Student: The target is a type II toxin-antitoxin system RelE/ParE family toxin from Alphaproteobacteria.

Its sequence is: MSEVVFTATASRQWVKLAPQLRKRIGAKLEAFAQTGRGDIKKLKGQDGARLRVGDYRVIFYQESGDIVVVAVGHRRDIYD

The starting antibody Fv, numbered sequentially along each chain, is: VH: QVQLVQSGAEVKKPGSSVKVSCKASGGTFRFHEFHWVRQAPGQGLEYLGYILPVRDLINYNEKFKGRVTITADKSTSTAYMELSSLRSEDTAVYYCARDDPLYRFGFSLYWGQGTMVTVSS VL: DVVMTQSPLSLPVTLGQPASISCRSSQSLVYDGVFNGPYWFQQRPGQSPRRLIYKVSNRASGVPDRFSGSGSGTDFTLKISRVEAEDVGVYYCMQGLEELLTFGQGTKLEIK

Co-folded model of the target and the binder:
Amino acid sequence: MSEVVFTATASRQWVKLAPQLRKRIGAKLEAFAQTGRGDIKKLKGQDGARLRVGDYRVIFYQESGDIVVVAVGHRRDIYD
Amino acid sequence: QVQLVQSGAEVKKPGSSVKVSCKASGGTFRFHEFHWVRQAPGQGLEYLGYILPVRDLINYNEKFKGRVTITADKSTSTAYMELSSLRSEDTAVYYCARDDPLYRFGFSLYWGQGTMVTVSS
Amino acid sequence: DVVMTQSPLSLPVTLGQPASISCRSSQSLVYDGVFNGPYWFQQRPGQSPRRLIYKVSNRASGVPDRFSGSGSGTDFTLKISRVEAEDVGVYYCMQGLEELLTFGQGTKLEIK
């Protein structure tokens, strides 16, 4: 079973989201972890993907069966 | 286990630059933040900045912006910190530290052994 | 920036007696129960800092139970119930709520 872990950067971004956004995004992220399903787009390069939740994005990588979240935020702010 | 091995001690003249390396093992290098912290003799810890290699996300303490450059080489699992225009007050032990995601939505740090940089004429 | 303020900066203690170190942050370190700073580090003479306490009150692996952390909001405490010779060193509190980490000034614990 996949675990969802957050980098320090992603953790800081996560805690600053409104509580209802955390619930909504968290539910989608957990659903992806359990089923592999979600509004996913692979990133250029390798291994990485984004999960879309409305105007919000979760950038993550998979490692050793875990989902490693490296960024979370509004689409306007997360383009790097 | 996580290990951070830093490059050896350096003696530098004022006005020069130093580049300290931090080789990481025991994890997936690109997914972790690498932080740089220095400690002048007899003084407390002073933060320089960090890099998150997977996103090439870099942030500097404003006090050092313009003099510090933090980079990472994913192929060698090595983070670097370069400090330019060295002055005697830059004499310090320079530490790299990696975040520890095992604490879930929070973090702590694994610390390297430190690199003594001495700036003297 | 979140400013971390430690007191005392120097703490001479008799072996076997308790010690207490205060850390105050310029803003709350608790976010809806998700982020719980501060973090505490111990730096023994001549060594790198090592993890001591994370998320206010959780001891890192290998840390003796004579160390405890407590507090909430902006006021936090590290306690050592019975100081031993190996506890000599400098103790730092740290916050990681913002992208740039900040440390308290350090508290030097010495045996008197």

Tutor: Every structure and outcome here is a computed estimate, not a measurement.

Student: What does light Glu99→Gln do in the first round?

Tutor: Predicted binding is about unchanged. Glutamate rests against target Arg12, while glutamine only grazes it, so that glutamate's charge seems to contribute little. The starting design remains the template, the best so far, on which each swap is made.

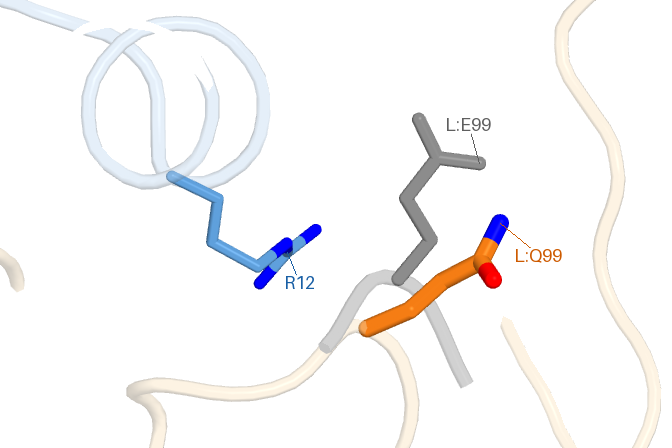
Light Glu99→Gln beside target Arg12, with the old side chain gray, the new one orange and target residues blue. Dashes in these pictures mark polar contacts in a single prediction; the text follows the consensus of the predictions, so the two can differ.

Student: And heavy Leu52→Phe?

Tutor: Predicted binding is improved. In CDR-H2, leucine meets only target Thr9, whereas phenylalanine also reaches Thr7 and Val70. Heavy Glu33 loses its packing against Thr9 but keeps its hydrogen bonds. The broader ring probably covers this patch more fully. This becomes the template.

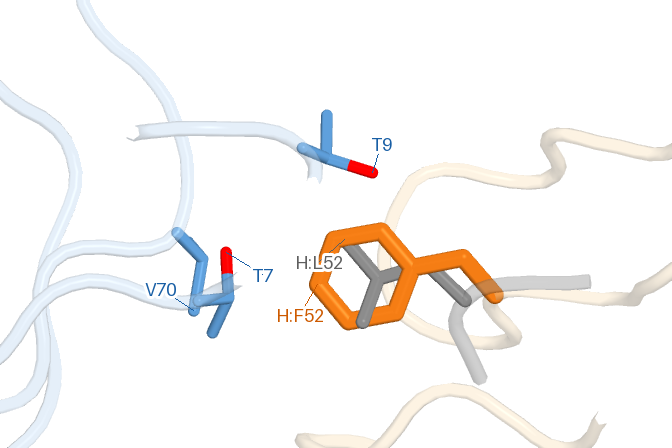
Heavy Leu52→Phe with target Thr7, Thr9 and Val70.

Student: What about heavy Arg55→Trp, in the same loop?

Tutor: It is computed to be unfavorable. Arginine lies along target Val70 and Ala71 and hydrogen-bonds to the Ile78 backbone. Tryptophan keeps Ala71 and meets Tyr79, but gives up Val70 and that bond. Heavy Phe52 also loses target Thr7 and Val70, suggesting that the bulky ring unsettles the loop. Arginine stays.

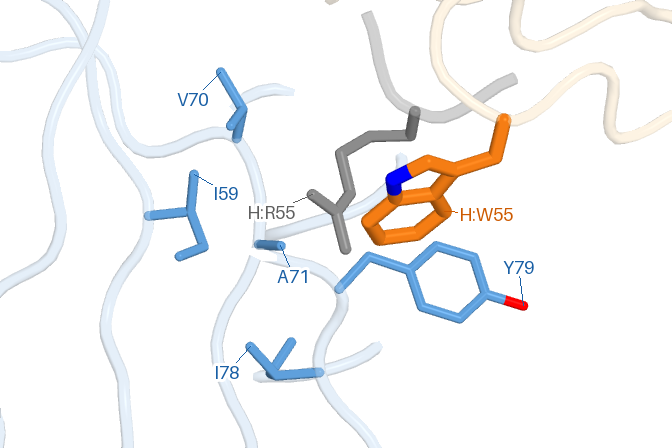
Heavy Arg55→Trp with target Val70, Ala71, Ile78 and Tyr79.

Student: How does light Asn36→Thr fare?

Tutor: The model finds little difference. Threonine turns a glancing CDR-L1 contact with target Val15 into a closer one, and the heavy chain gains contacts with target Phe6, Ala8 and Glu63. These additions bring no clear benefit, so the template keeps asparagine.

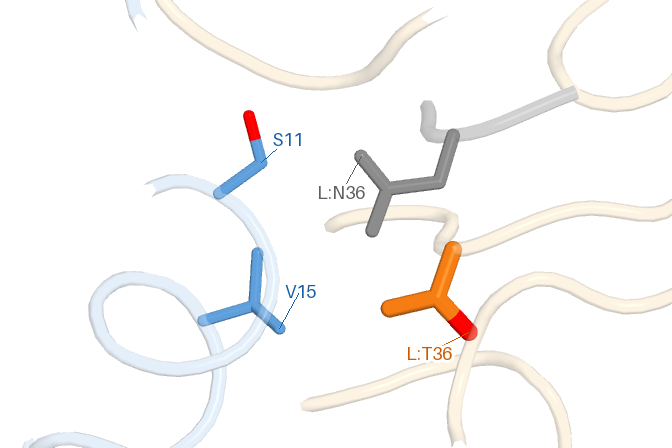
Light Asn36→Thr near target Ser11 and Val15.

Student: What happens with heavy Phe107→Ile?

Tutor: Predicted binding is reduced, and the swap is dropped. Both side chains sit against target Ala8 from CDR-H3, so the contacts don't explain the loss. Perhaps a flat ring covers the small alanine, or supports its own loop, better than a branched chain.

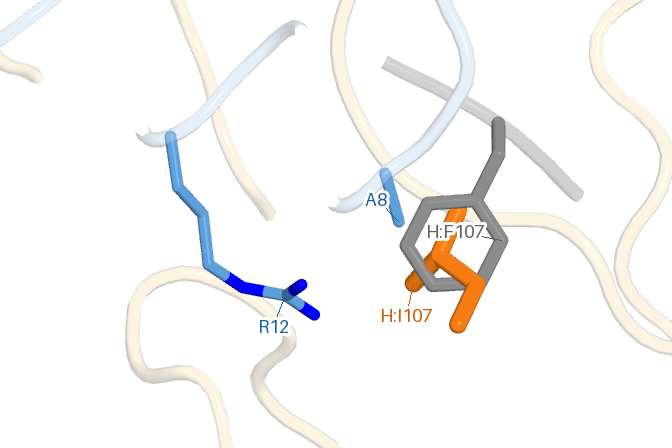
Heavy Phe107→Ile with target Ala8 and Arg12.

Student: And heavy Tyr50→Gln?

Tutor: That variant is less likely to bind, by the model. The CDR-H2 tyrosine only brushes target Thr9, and glutamine only brushes Arg12, while heavy Arg55 loses target Ala71. The ring may matter mainly by bracing the loop, and it is retained.

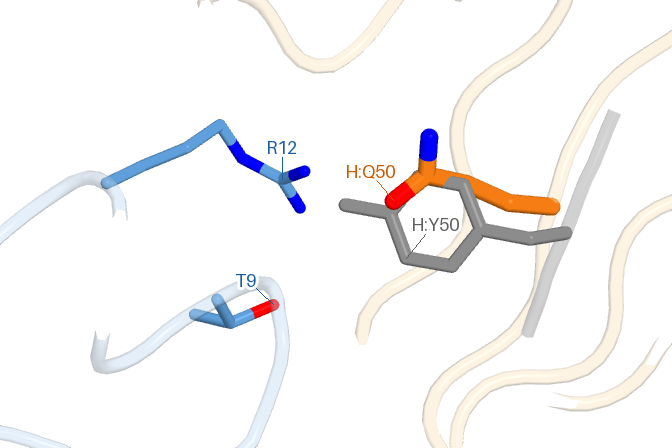
Heavy Tyr50→Gln near target Thr9 and Arg12.

Student: What does heavy Tyr103→Pro give?

Tutor: Predicted binding is essentially unchanged. The CDR-H3 tyrosine skims target Glu3, Val4 and Val5, while proline settles against Val5. Elsewhere CDR-H1 gains contacts and CDR-H2 loses some, which may cancel out. The template stands.

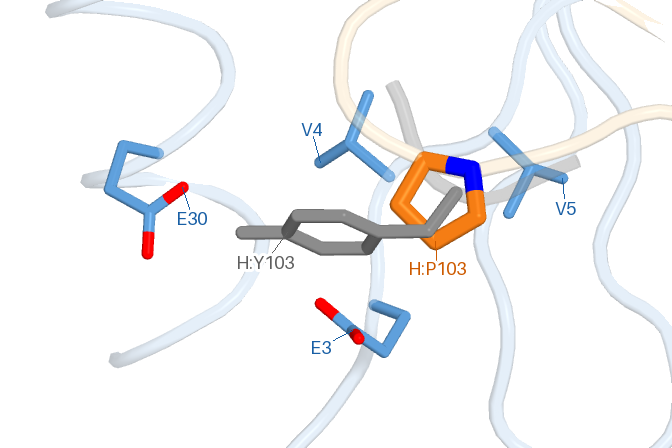
Heavy Tyr103→Pro with target Glu3, Val4 and Val5.

Student: What about light Glu99→Trp?

Tutor: This swap is computed to be unfavorable. Tryptophan hardly reaches target Arg12, and a new contact between heavy Pro101 and target Phe6 doesn't compensate. Since uncharged glutamine is tolerated at this CDR-L3 position, bulk is a likelier cause than lost charge. The swap is set aside.

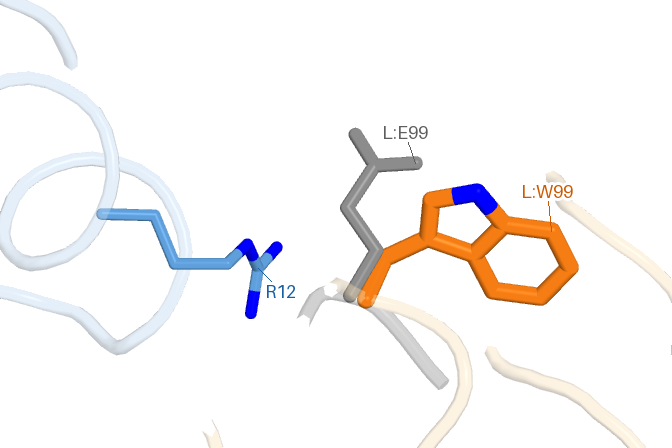
Light Glu99→Trp beside target Arg12.

Student: And light Asn36→Lys?

Tutor: Predicted binding is greatly reduced. Asparagine lies at the edge of target Val15, but with lysine the antibody cannot be placed reliably, so there are no new contacts to read. Given that threonine is tolerated, a long, charged chain may fit poorly beside this nonpolar helix residue. Asparagine stays.

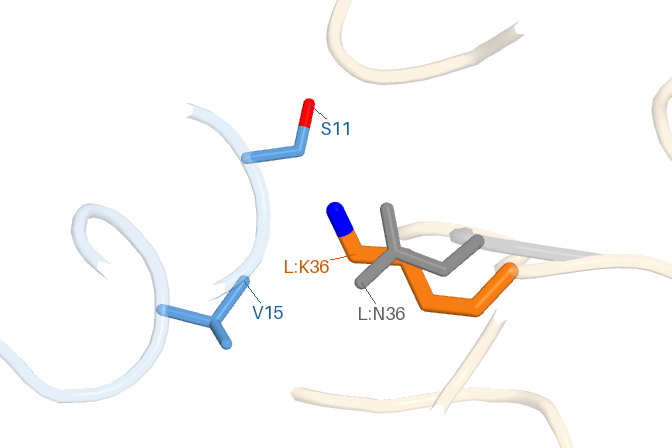
Light Asn36→Lys with target Ser11 and Val15.

Student: How does heavy Glu33→Met fare?

Tutor: It is far less likely to bind, by the model. This CDR-H1 glutamate hydrogen-bonds to the backbone and side chain of target Thr9 and forms a salt bridge with Arg12. Methionine yields no trustworthy arrangement of the complex, probably because its nonpolar chain cannot replace the carboxylate in that network. The template keeps glutamate.

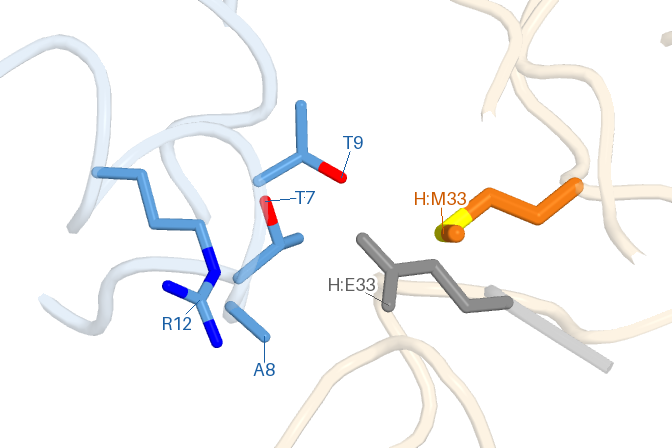
Heavy Glu33→Met with target Thr7, Ala8, Thr9 and Arg12.

Student: What happens with light Glu99→Asp?

Tutor: Predicted binding is greatly improved. Where glutamate merely leans on target Arg12, aspartate forms a salt bridge with it. The charge is the same and the chain is one carbon shorter, so better placement of the carboxylate is a plausible reason. This is the new template.

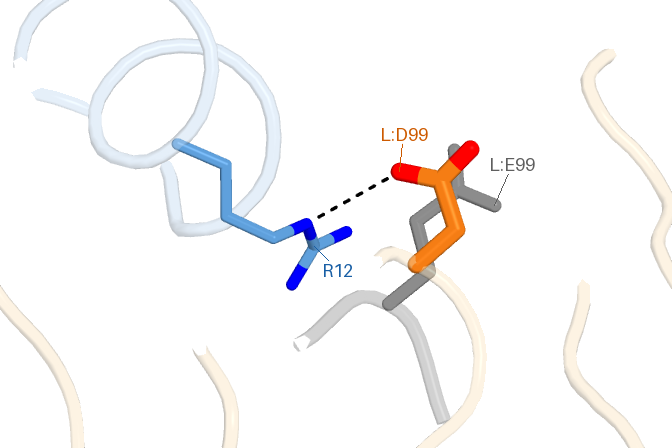
Light Glu99→Asp beside target Arg12.

Student: And light Phe35→Asn?

Tutor: It is computed to be strongly unfavorable. The CDR-L1 phenylalanine only grazes target Val15, and asparagine makes no lasting contact. Across the interface, CDR-H1 rearranges its contacts, and heavy Thr28 loses its hydrogen bond to target Glu63. The ring may support a loop shape that sets how the whole antibody sits. It stays.

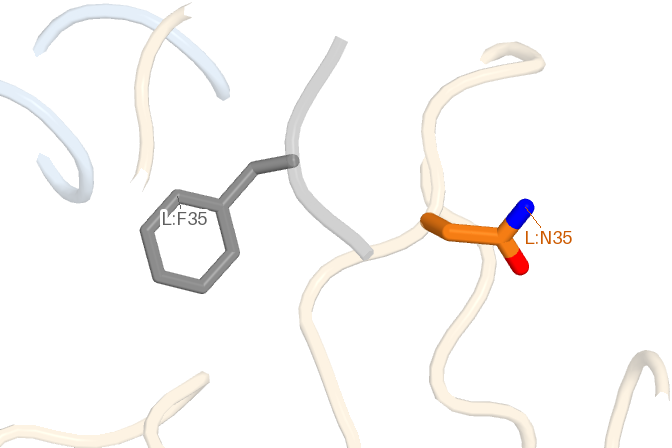
Light Phe35→Asn, with the old binder laid onto the new pose and no target residue close enough to draw.

Student: What does heavy Asp99→Thr do?

Tutor: This variant is more likely to bind, by the model. Threonine in CDR-H3 stays against target Ala8 but loses aspartate's hydrogen bond to its backbone. Meanwhile target Arg12 trades its salt bridge with light Asp99 for hydrogen bonds to the backbones of light Gly96 and Glu98. That may seat the arginine better, though the contacts alone don't settle it. The swap joins the template.

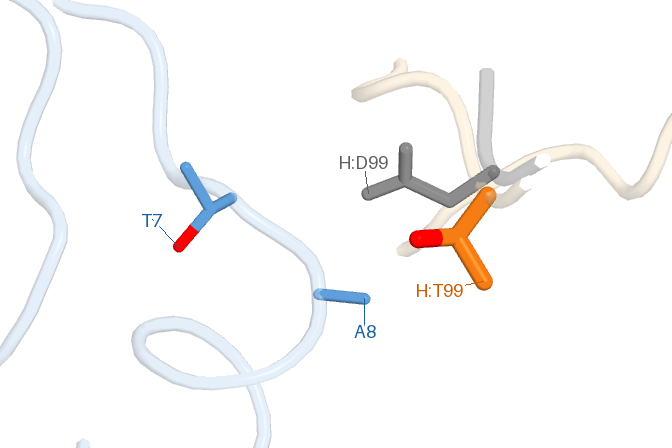
Heavy Asp99→Thr with target Thr7 and Ala8.

Student: What about light Tyr31→Arg?

Tutor: Predicted binding stays about level. The CDR-L1 tyrosine skims target Val15 and Arg22, and arginine skims Val15 and Lys16. Neither engages closely, which may be why the added charge matters little. The template is unchanged.

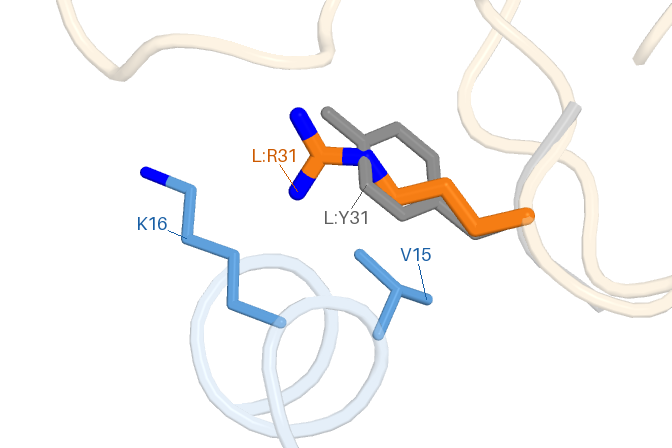
Light Tyr31→Arg near target Val15 and Lys16.

Student: And the round with heavy Arg55→Val?

Tutor: Predicted binding is reduced. Valine keeps target Val70 but loses Ala71 and the Ile78 backbone bond. Heavy Arg104 gains a backbone hydrogen bond with target Phe6, while light Glu98 loses its own with target Arg12. Together with tryptophan, this suggests that the position needs arginine's flexible reach and hydrogen-bonding tip. Arginine is kept.

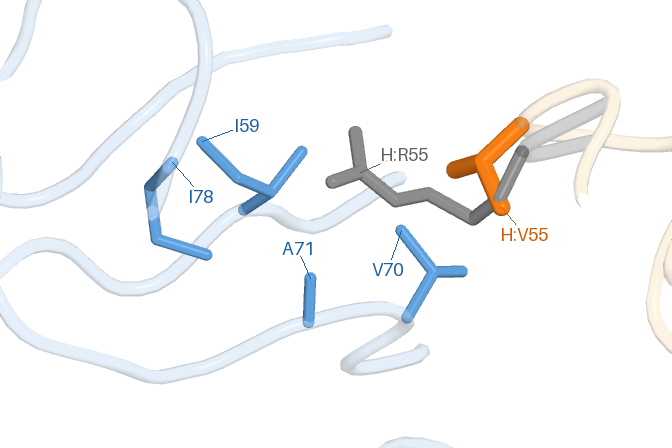
Heavy Arg55→Val with target Val70, Ala71 and Ile78.

Student: How does light Tyr31→Phe fare?

Tutor: It is computed to be roughly neutral. Without the hydroxyl, the ring lies closer against target Val15 and no longer brushes Arg22. As with arginine, the position appears tolerant, and the template keeps tyrosine.

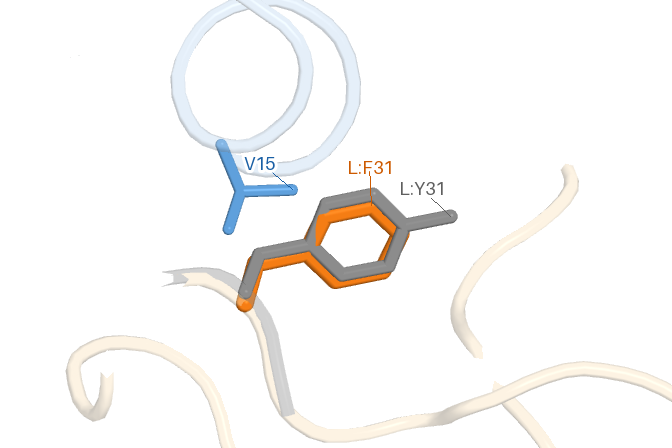
Light Tyr31→Phe beside target Val15.

Student: What does light Asp99→Thr give?

Tutor: Predicted binding is about unchanged. In this template aspartate only grazes target Arg12, so there is no salt bridge to lose. Threonine rests against Arg12 and hydrogen-bonds to it, but the light Glu98 backbone bond to that arginine disappears, perhaps an even trade. Aspartate stays.

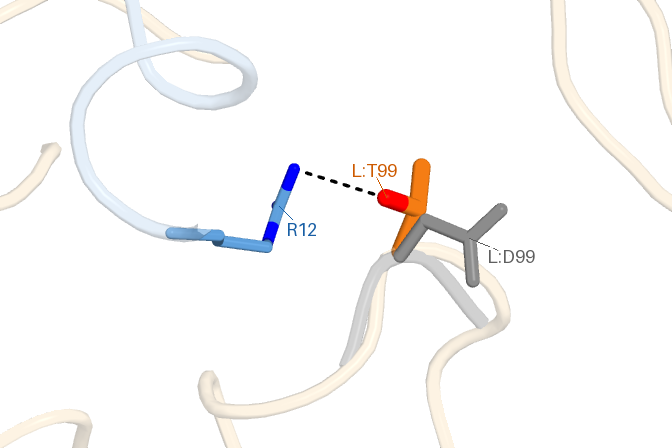
Light Asp99→Thr beside target Arg12.

Student: And heavy Arg30→Val?

Tutor: It is about as likely to bind, by the model. The CDR-H1 arginine forms a salt bridge with target Asp47 and leans on Tyr61, whereas valine holds no consistent contact. Heavy Tyr103 gains target Glu3, and light Asp32 loses target Pro19. The bridge seems dispensable, possibly because water competes for those charges. The template stands.

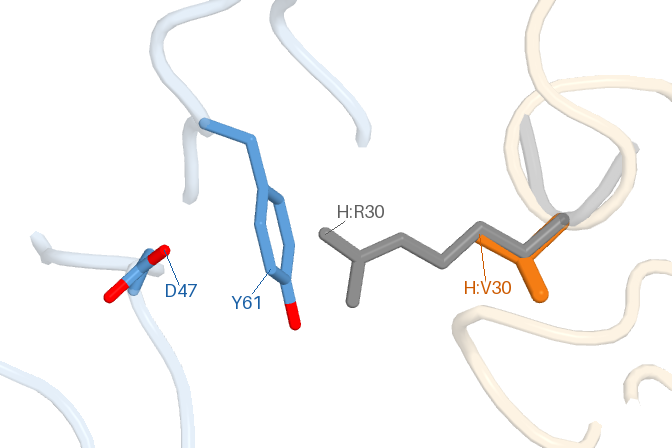
Heavy Arg30→Val with target Asp47 and Tyr61.

Student: Which design comes out best overall?

Tutor: The one carrying heavy Leu52→Phe/heavy Asp99→Thr/light Glu99→Asp. Its predicted binding is greatly improved over the start, and its interface is modelled with confidence.

Its sequence is: VH: QVQLVQSGAEVKKPGSSVKVSCKASGGTFRFHEFHWVRQAPGQGLEYLGYIFPVRDLINYNEKFKGRVTITADKSTSTAYMELSSLRSEDTAVYYCARTDPLYRFGFSLYWGQGTMVTVSS VL: DVVMTQSPLSLPVTLGQPASISCRSSQSLVYDGVFNGPYWFQQRPGQSPRRLIYKVSNRASGVPDRFSGSGSGTDFTLKISRVEAEDVGVYYCMQGLEDLLTFGQGTKLEIK

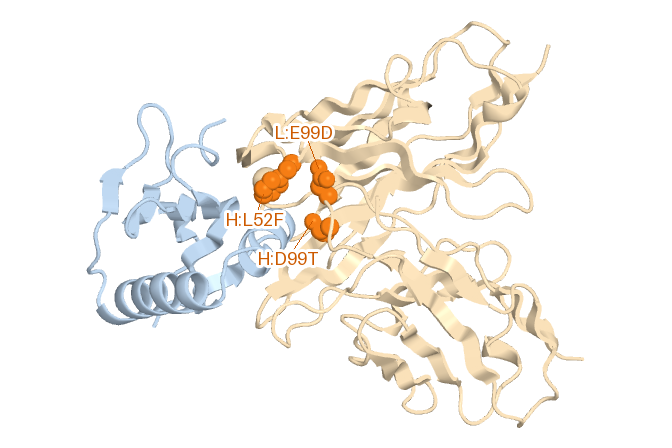
The whole final complex, with the target pale blue, the binder pale orange and side chains that differ from the start as orange spheres.

Student: So what does this target want from a binder?

Tutor: The predictions favor a close fit around the target helix bearing Ala8, Thr9 and Arg12. That means glutamate at heavy 33 for the polar network, phenylalanine at heavy 52 spanning target Thr7, Thr9 and Val70, and phenylalanine at heavy 107 with threonine at heavy 99 against Ala8. Near target Arg12, light 99 suits a short polar residue: aspartate, or equally threonine once heavy Thr99 is present. Heavy 55 favors arginine, reaching the target's Ile78 backbone.

Heavy Phe31 and Val54 cover the target strands around Tyr61, heavy Phe105 meets target Phe6 and Trp14, and light Asp32 and Glu98 pair with target Arg22 and Lys16 respectively, though no swap tests these positions. Heavy 30, heavy 103 and light 31 tolerate the replacements tried.

The predictions argue against removing the acid at heavy 33, replacing heavy Arg55 with a hydrophobic residue, or placing tryptophan at light 99 or lysine at light 36. They also favor keeping the rings of heavy Tyr50 and especially light Phe35, which appear to matter despite scarcely meeting the target.